Scientist: A helix glutamate, held by hydrogen bonds and a salt bridge, stands out in the acidic patch where this nanobody meets its target, a CoA-binding domain-containing protein.

The target is: MQNPTQDTMRELLENAKSIAVVGLSDKEDRTSFQIAKAMQQEGYKIIPVNPTVDEVLGEKSYNTLAEVEESIDIINVFRRPEHLVEVAEDALNTNCKVFWAQQGIVNEEADELLKENEFTVIMDSCIKVVHAVTVGK

The starting nanobody is: EVQLVESGGGLVQAGGSLRLSCAASGFTVRLSLVGWYRQAPGKQRVVVASILGTRPPNYPDSVKGRFTISRDNAKNTVYLQMNSLKPEDTAVYYCAKVLRLPNEEKTHWGQGTQVTVSS

Colleague: The structures and each mutation's effect on binding are computed, not measured. Numbering is sequential along each chain, without an antibody scheme. Mutated residues are the nanobody's, and the partners they touch are the target's.

Scientist: The first round puts histidine in place of Gly53, which grazes Glu89 from CDR2. What happens?

Colleague: Predicted binding is much stronger, making this the best design so far. His53 lies against Glu89, Glu109 and Leu113 and hydrogen-bonds to Glu109, probably filling space that glycine leaves empty.

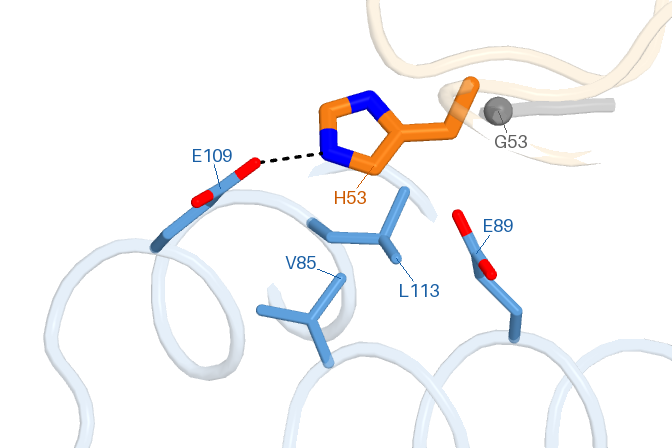
Histidine (orange) in place of Gly53 (gray), with target Glu89, Glu109 and Leu113 (blue). These views use one predicted model apiece and draw its polar contacts as dashes; the text follows the consensus of the predictions, so the two can differ.

Scientist: Next come glycine in place of His53, serine in place of Thr54, lysine in place of Arg55 and glycine in place of Pro102. Thr54 hydrogen-bonds to Glu89, Arg55 forms salt bridges with Glu89 and Asp90, and CDR3's Pro102 touches target Lys97.

Colleague: Together they are predicted to diminish binding greatly, and no reliable pose emerges. Losing the histidine probably contributes.

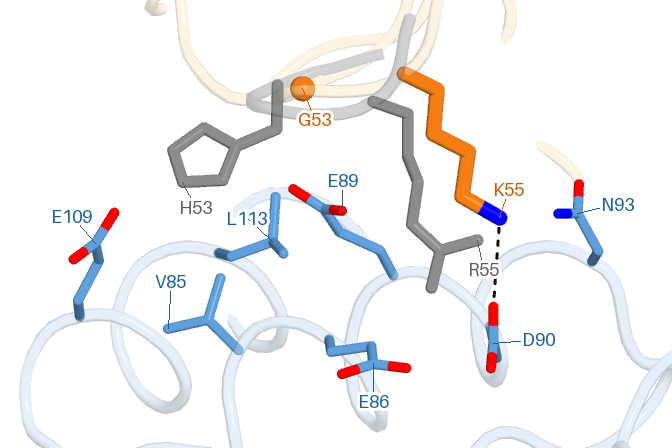
Lysine at 55 and glycine at 53, with target Glu89, Asp90 and Glu109.

Scientist: What about valine in place of Leu31 and isoleucine in place of Leu101? CDR1's Leu31 rests on Glu112, Leu113 and Glu116, while Leu101 skims target Lys97 and Glu118.

Colleague: Predicted binding is far weaker, with no dependable pose. Branching nearer the backbone may fit poorly at either position.

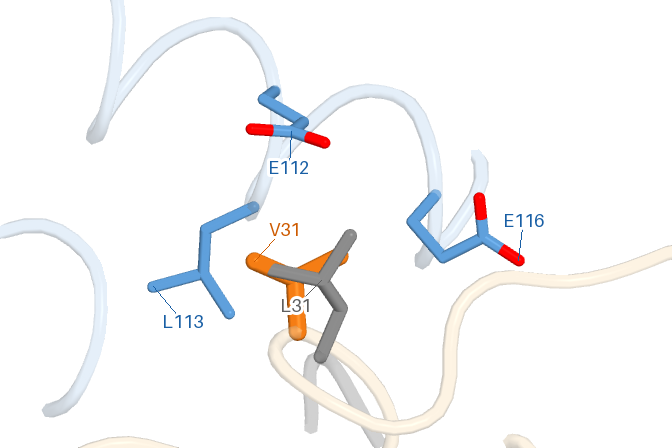
Valine at 31, with target Glu112, Leu113 and Glu116.

Scientist: And phenylalanine in place of Leu52, which touches Leu92, with glycine in place of Thr54, a partner of Glu89?

Colleague: The pair is predicted to diminish binding sharply. The pose is uncertain, but extra bulk or the missing hydroxyl could be responsible.

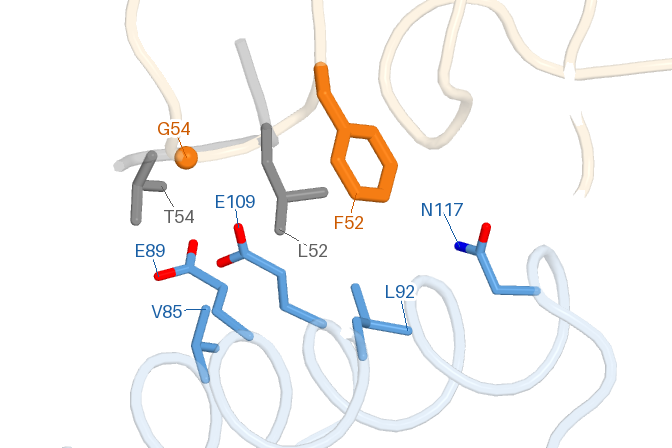
Phenylalanine at 52 and glycine at 54, with target Glu89 and Leu92.

Scientist: Take isoleucine in place of His53 and tyrosine in place of Arg55, both contacts of Glu89.

Colleague: Predicted binding is much weaker, and the nanobody cannot be placed confidently. Removing a positive charge beside acidic residues is a plausible cause.

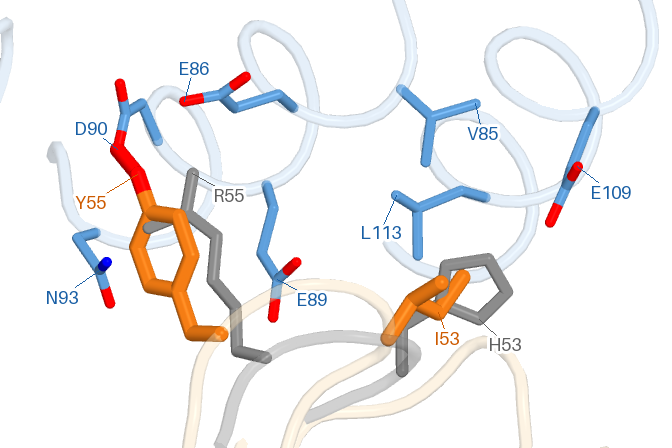
Isoleucine at 53 and tyrosine at 55, with target Glu89, Asp90 and Glu109.

Scientist: Now tyrosine in place of Thr28, aspartate in place of Leu31, arginine in place of Ser32 and lysine in place of Arg100. The CDR1 trio sits by Glu116, and Arg100 leans on Asn93.

Colleague: These are predicted to diminish binding heavily, leaving no trustworthy pose. Aspartate may be repelled by the glutamates around Leu31, though its effect isn't isolated.

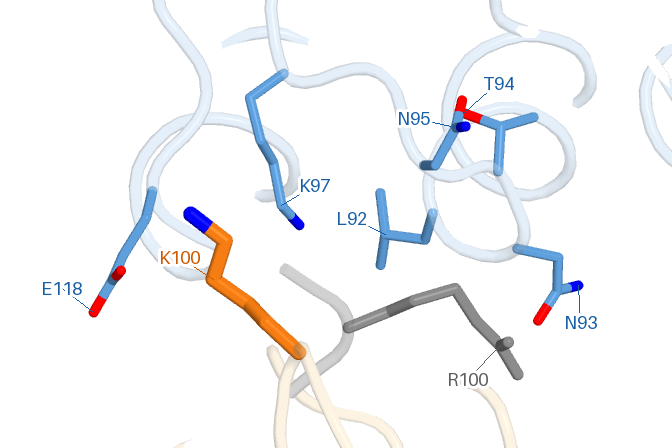
Lysine at 100, overlaid on the earlier design's pose, with target Asn93 and Lys97.

Scientist: How about phenylalanine in place of His53, the partner of Glu109, and tyrosine in place of Arg100, beside Asn93?

Colleague: Predicted binding is stronger, and both carry forward. Phe53 loses the hydrogen bond but keeps histidine's packing and adds Val85. Tyr100, like arginine, touches Asn93 and bonds through its backbone to target Lys97. The added nonpolar contact may help, but either mutation could be responsible.

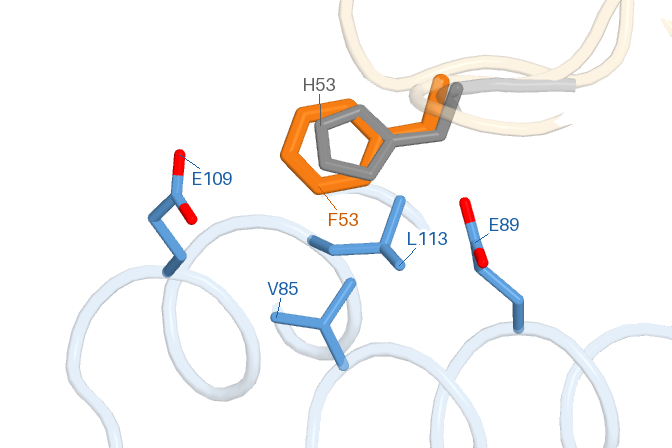
Phenylalanine at 53, with target Val85, Glu89, Glu109 and Leu113.

Scientist: What of asparagine in place of Arg55 alone? Besides its salt bridges, arginine hydrogen-bonds to the backbone of Glu86.

Colleague: Predicted binding is far weaker, without a credible pose. Short, neutral asparagine presumably cannot replace those links.

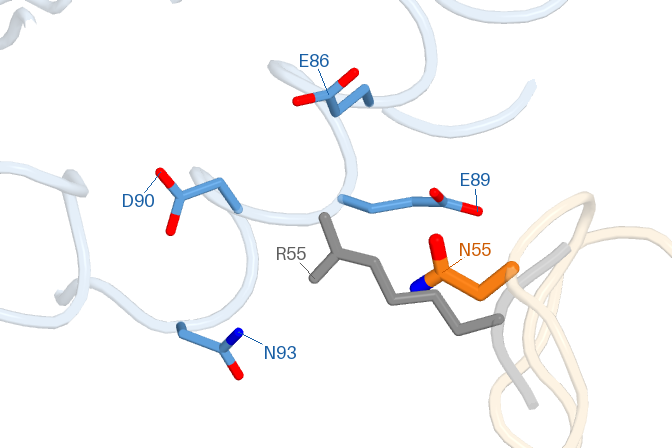
Asparagine at 55, with target Glu86, Glu89 and Asp90.

Scientist: Consider aspartate in place of Arg30, leucine in place of Ser32, tryptophan in place of Phe53 and serine in place of Asn103. Arg30 pairs with Glu112, Ser32 brushes Glu116 and Asn117, Phe53 covers Val85 and Leu113, and Asn103 has no steady partner.

Colleague: The set is predicted to diminish binding severely. With the pose unresolved, charge repulsion at 30 and crowding at 53 are only guesses.

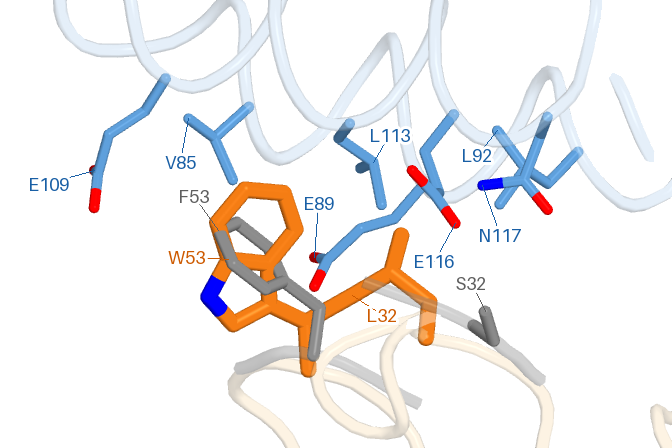
Tryptophan at 53 and leucine at 32, overlaid on the earlier design's pose, with target Leu113 and Asn117.

Scientist: And lysine in place of Arg55, by Glu89 and Asp90, with isoleucine in place of Leu101, which skims target Asn95, Lys97 and Glu118?

Colleague: Predicted binding is weaker. Ile101 keeps those faint contacts. Lys55 retains the Asp90 bridge and makes a backbone hydrogen bond to Glu89, but loses the Glu89 bridge and Glu86 bond, suggesting that charge alone is insufficient.

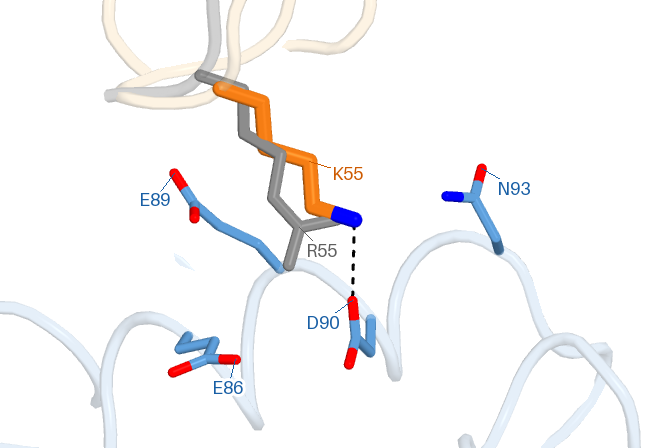
Lysine at 55, with target Glu86, Glu89 and Asp90.

Scientist: This round has isoleucine in place of Phe27, tyrosine in place of Leu33, lysine in place of Pro102 and glycine in place of Glu104. Phe27 grazes Glu116, Leu33 grazes Asn93, and the other two brush Asn95.

Colleague: They are predicted to boost binding, and all join the best design so far. Tyr33 presses against Asn93 and hydrogen-bonds to it, Lys102 pairs with Asp73, and the nanobody's Lys97 gains a salt bridge and hydrogen bond with Glu116. Ile27 still grazes Glu116, and Gly104 has no steady partner. The new polar links probably share the credit.

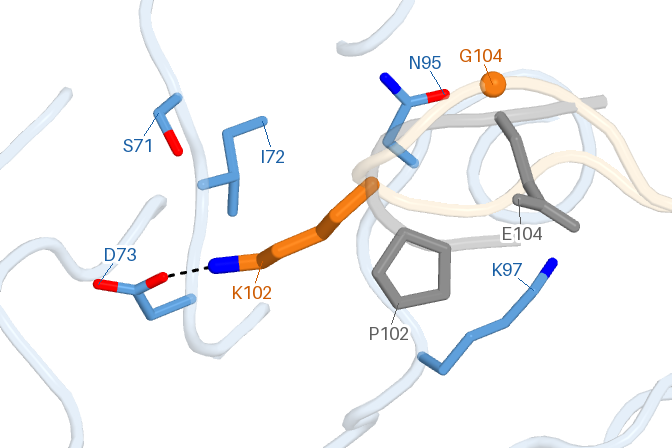
Lysine at 102 and glycine at 104, with target Asp73 and Asn95.

Scientist: Then phenylalanine in place of Ile27, lysine in place of Arg55, arginine in place of Tyr100 and glycine in place of Lys102? Their partners include Glu116, Glu89, Asn93 and Asp73, respectively.

Colleague: Predicted binding is much weaker. Positions 27 and 100 keep their contacts, but the Glu89 and Asp73 bridges vanish, as does the bond from nanobody Tyr33 to Asn93. These losses likely add up.

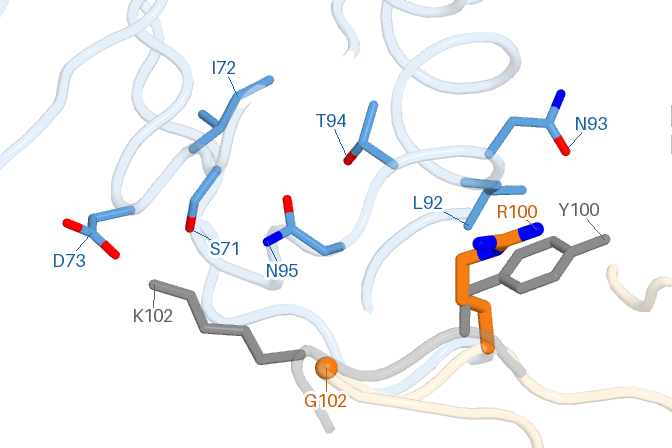
Arginine at 100 and glycine at 102, with target Asp73 and Asn93.

Scientist: What about just glycine in place of Phe53, which covers Val85, Glu89, Glu109 and Leu113?

Colleague: That is predicted to diminish binding greatly. Glycine merely brushes Glu89, and nanobody Tyr33 loses its hydrogen bond. The ring's packing appears central.

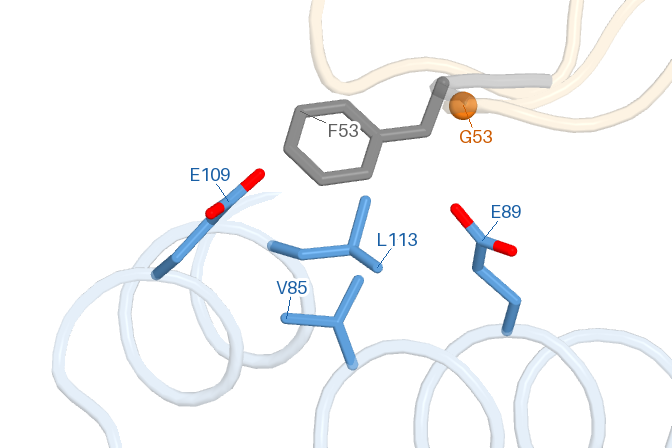
Glycine at 53, with target Val85, Glu89, Glu109 and Leu113.

Scientist: And glutamine in place of Arg55, the link to Glu86, Glu89 and Asp90?

Colleague: Predicted binding is far weaker. Glutamine only rests against Glu89, and nanobody Lys102 loses Asp73. The missing charge seems costly.

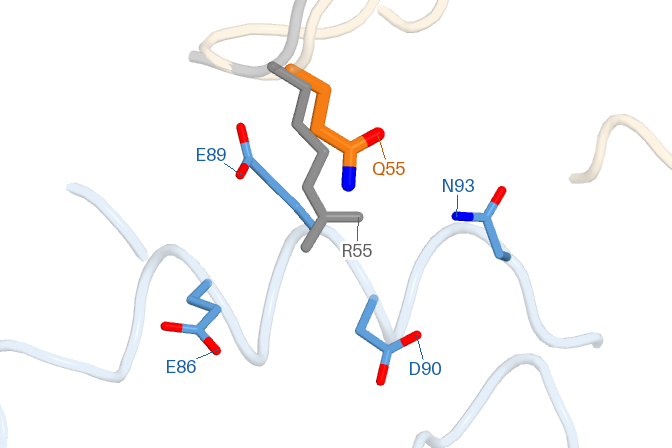
Glutamine at 55, with target Glu86, Glu89 and Asp90.

Scientist: Take phenylalanine in place of Leu52, lysine in place of Arg55, arginine in place of Tyr100 and glycine in place of Lys102. Leu52 touches Glu89 and Leu92, while the others meet Asp90, Asn93 and Asp73, respectively.

Colleague: The combination is predicted to diminish binding sharply. Phe52 reaches Leu113 and CDR1 gains polar contacts, but the Asp90 and Asp73 bridges disappear, along with hydrogen bonds to Glu86 and Asn93. The losses apparently outweigh the gains.

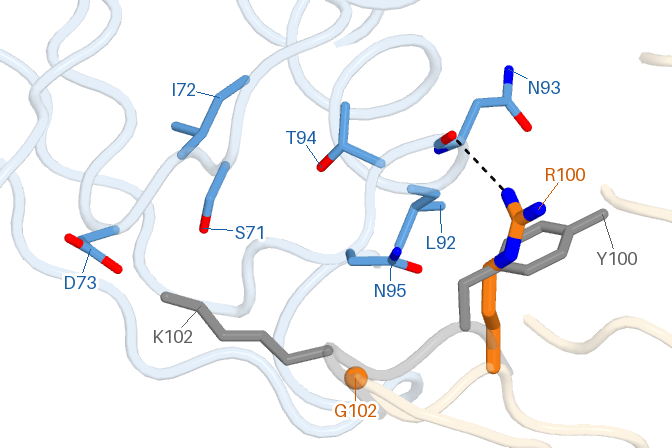
Arginine at 100 and glycine at 102, with target Asp73, Asn93 and Asn95.

Scientist: How about isoleucine in place of Leu52, on Glu89 and Leu92, and arginine in place of Tyr100, on Asn93?

Colleague: Predicted binding is weaker. Ile52 keeps only Leu92, while Arg100 shifts onto Leu92 and Phe119 and bonds to the backbones of target Cys96 and Asn117. Nanobody Lys102 loses Asp73, which may be part of the cost.

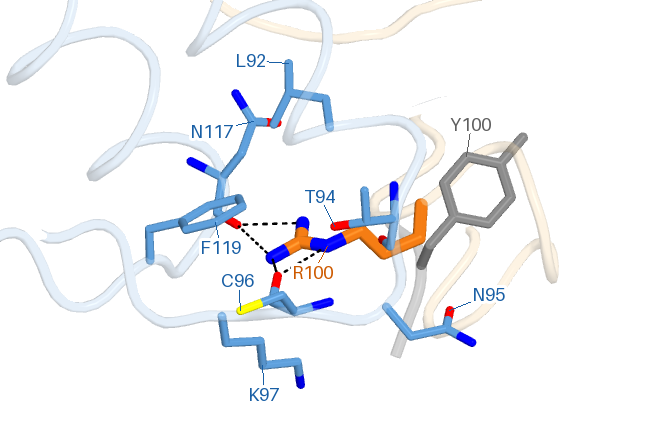
Arginine at 100, with target Leu92, Cys96, Asn117 and Phe119.

Scientist: And proline in place of Phe53, over Val85, Glu89, Glu109 and Leu113?

Colleague: Predicted binding is much weaker. Proline touches only Glu89 and Leu113, and nanobody Tyr33 loses its hydrogen bond. Proline is probably too compact to span the patch.

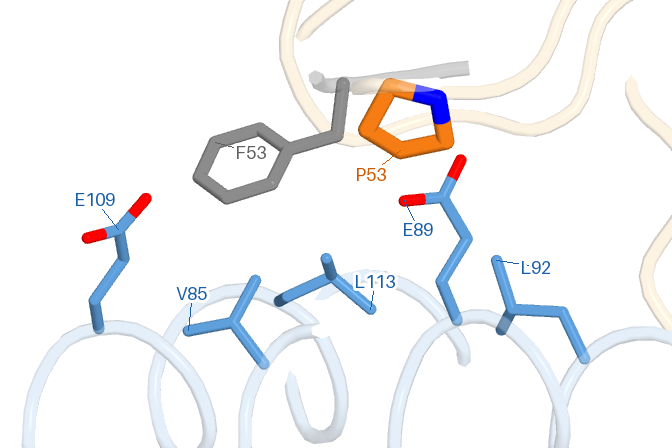
Proline at 53, with target Val85, Glu89, Glu109 and Leu113.

Scientist: Which design is best overall?

Colleague: The one from round eleven, carrying Ile27, Tyr33, Phe53, Tyr100, Lys102 and Gly104. Its interface is confidently modelled, and predicted binding is much stronger than at the start.

Its sequence is: EVQLVESGGGLVQAGGSLRLSCAASGITVRLSYVGWYRQAPGKQRVVVASILFTRPPNYPDSVKGRFTISRDNAKNTVYLQMNSLKPEDTAVYYCAKVLYLKNGEKTHWGQGTQVTVSS

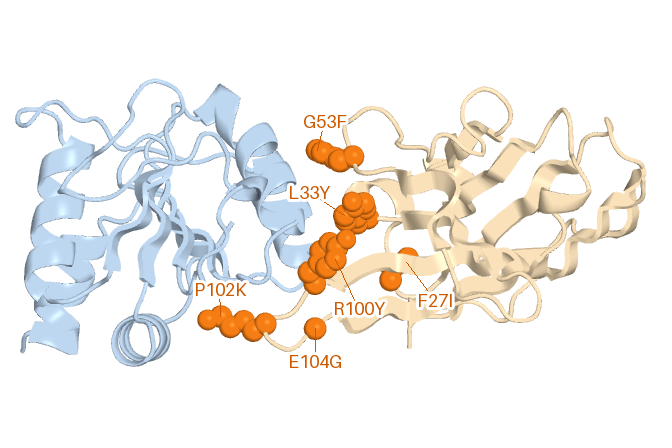
The final complex, with the target pale blue, the nanobody pale orange and side chains that differ from the start as orange spheres.

Scientist: So what does this target want?

Colleague: The predictions most clearly favor a ring such as phenylalanine at 53, over Val85 and Leu113, and arginine at 55, reaching Glu86, Glu89 and Asp90. Combined mutations also support tyrosines at 33 and 100 beside Asn93, lysine at 102 by Asp73, and keeping the nanobody's Arg30, Leu31, Leu52 and Thr54. The predictions argue against glycine or proline at 53, neutral amides at 55 and, more tentatively, acidic CDR1 residues facing the target's glutamates.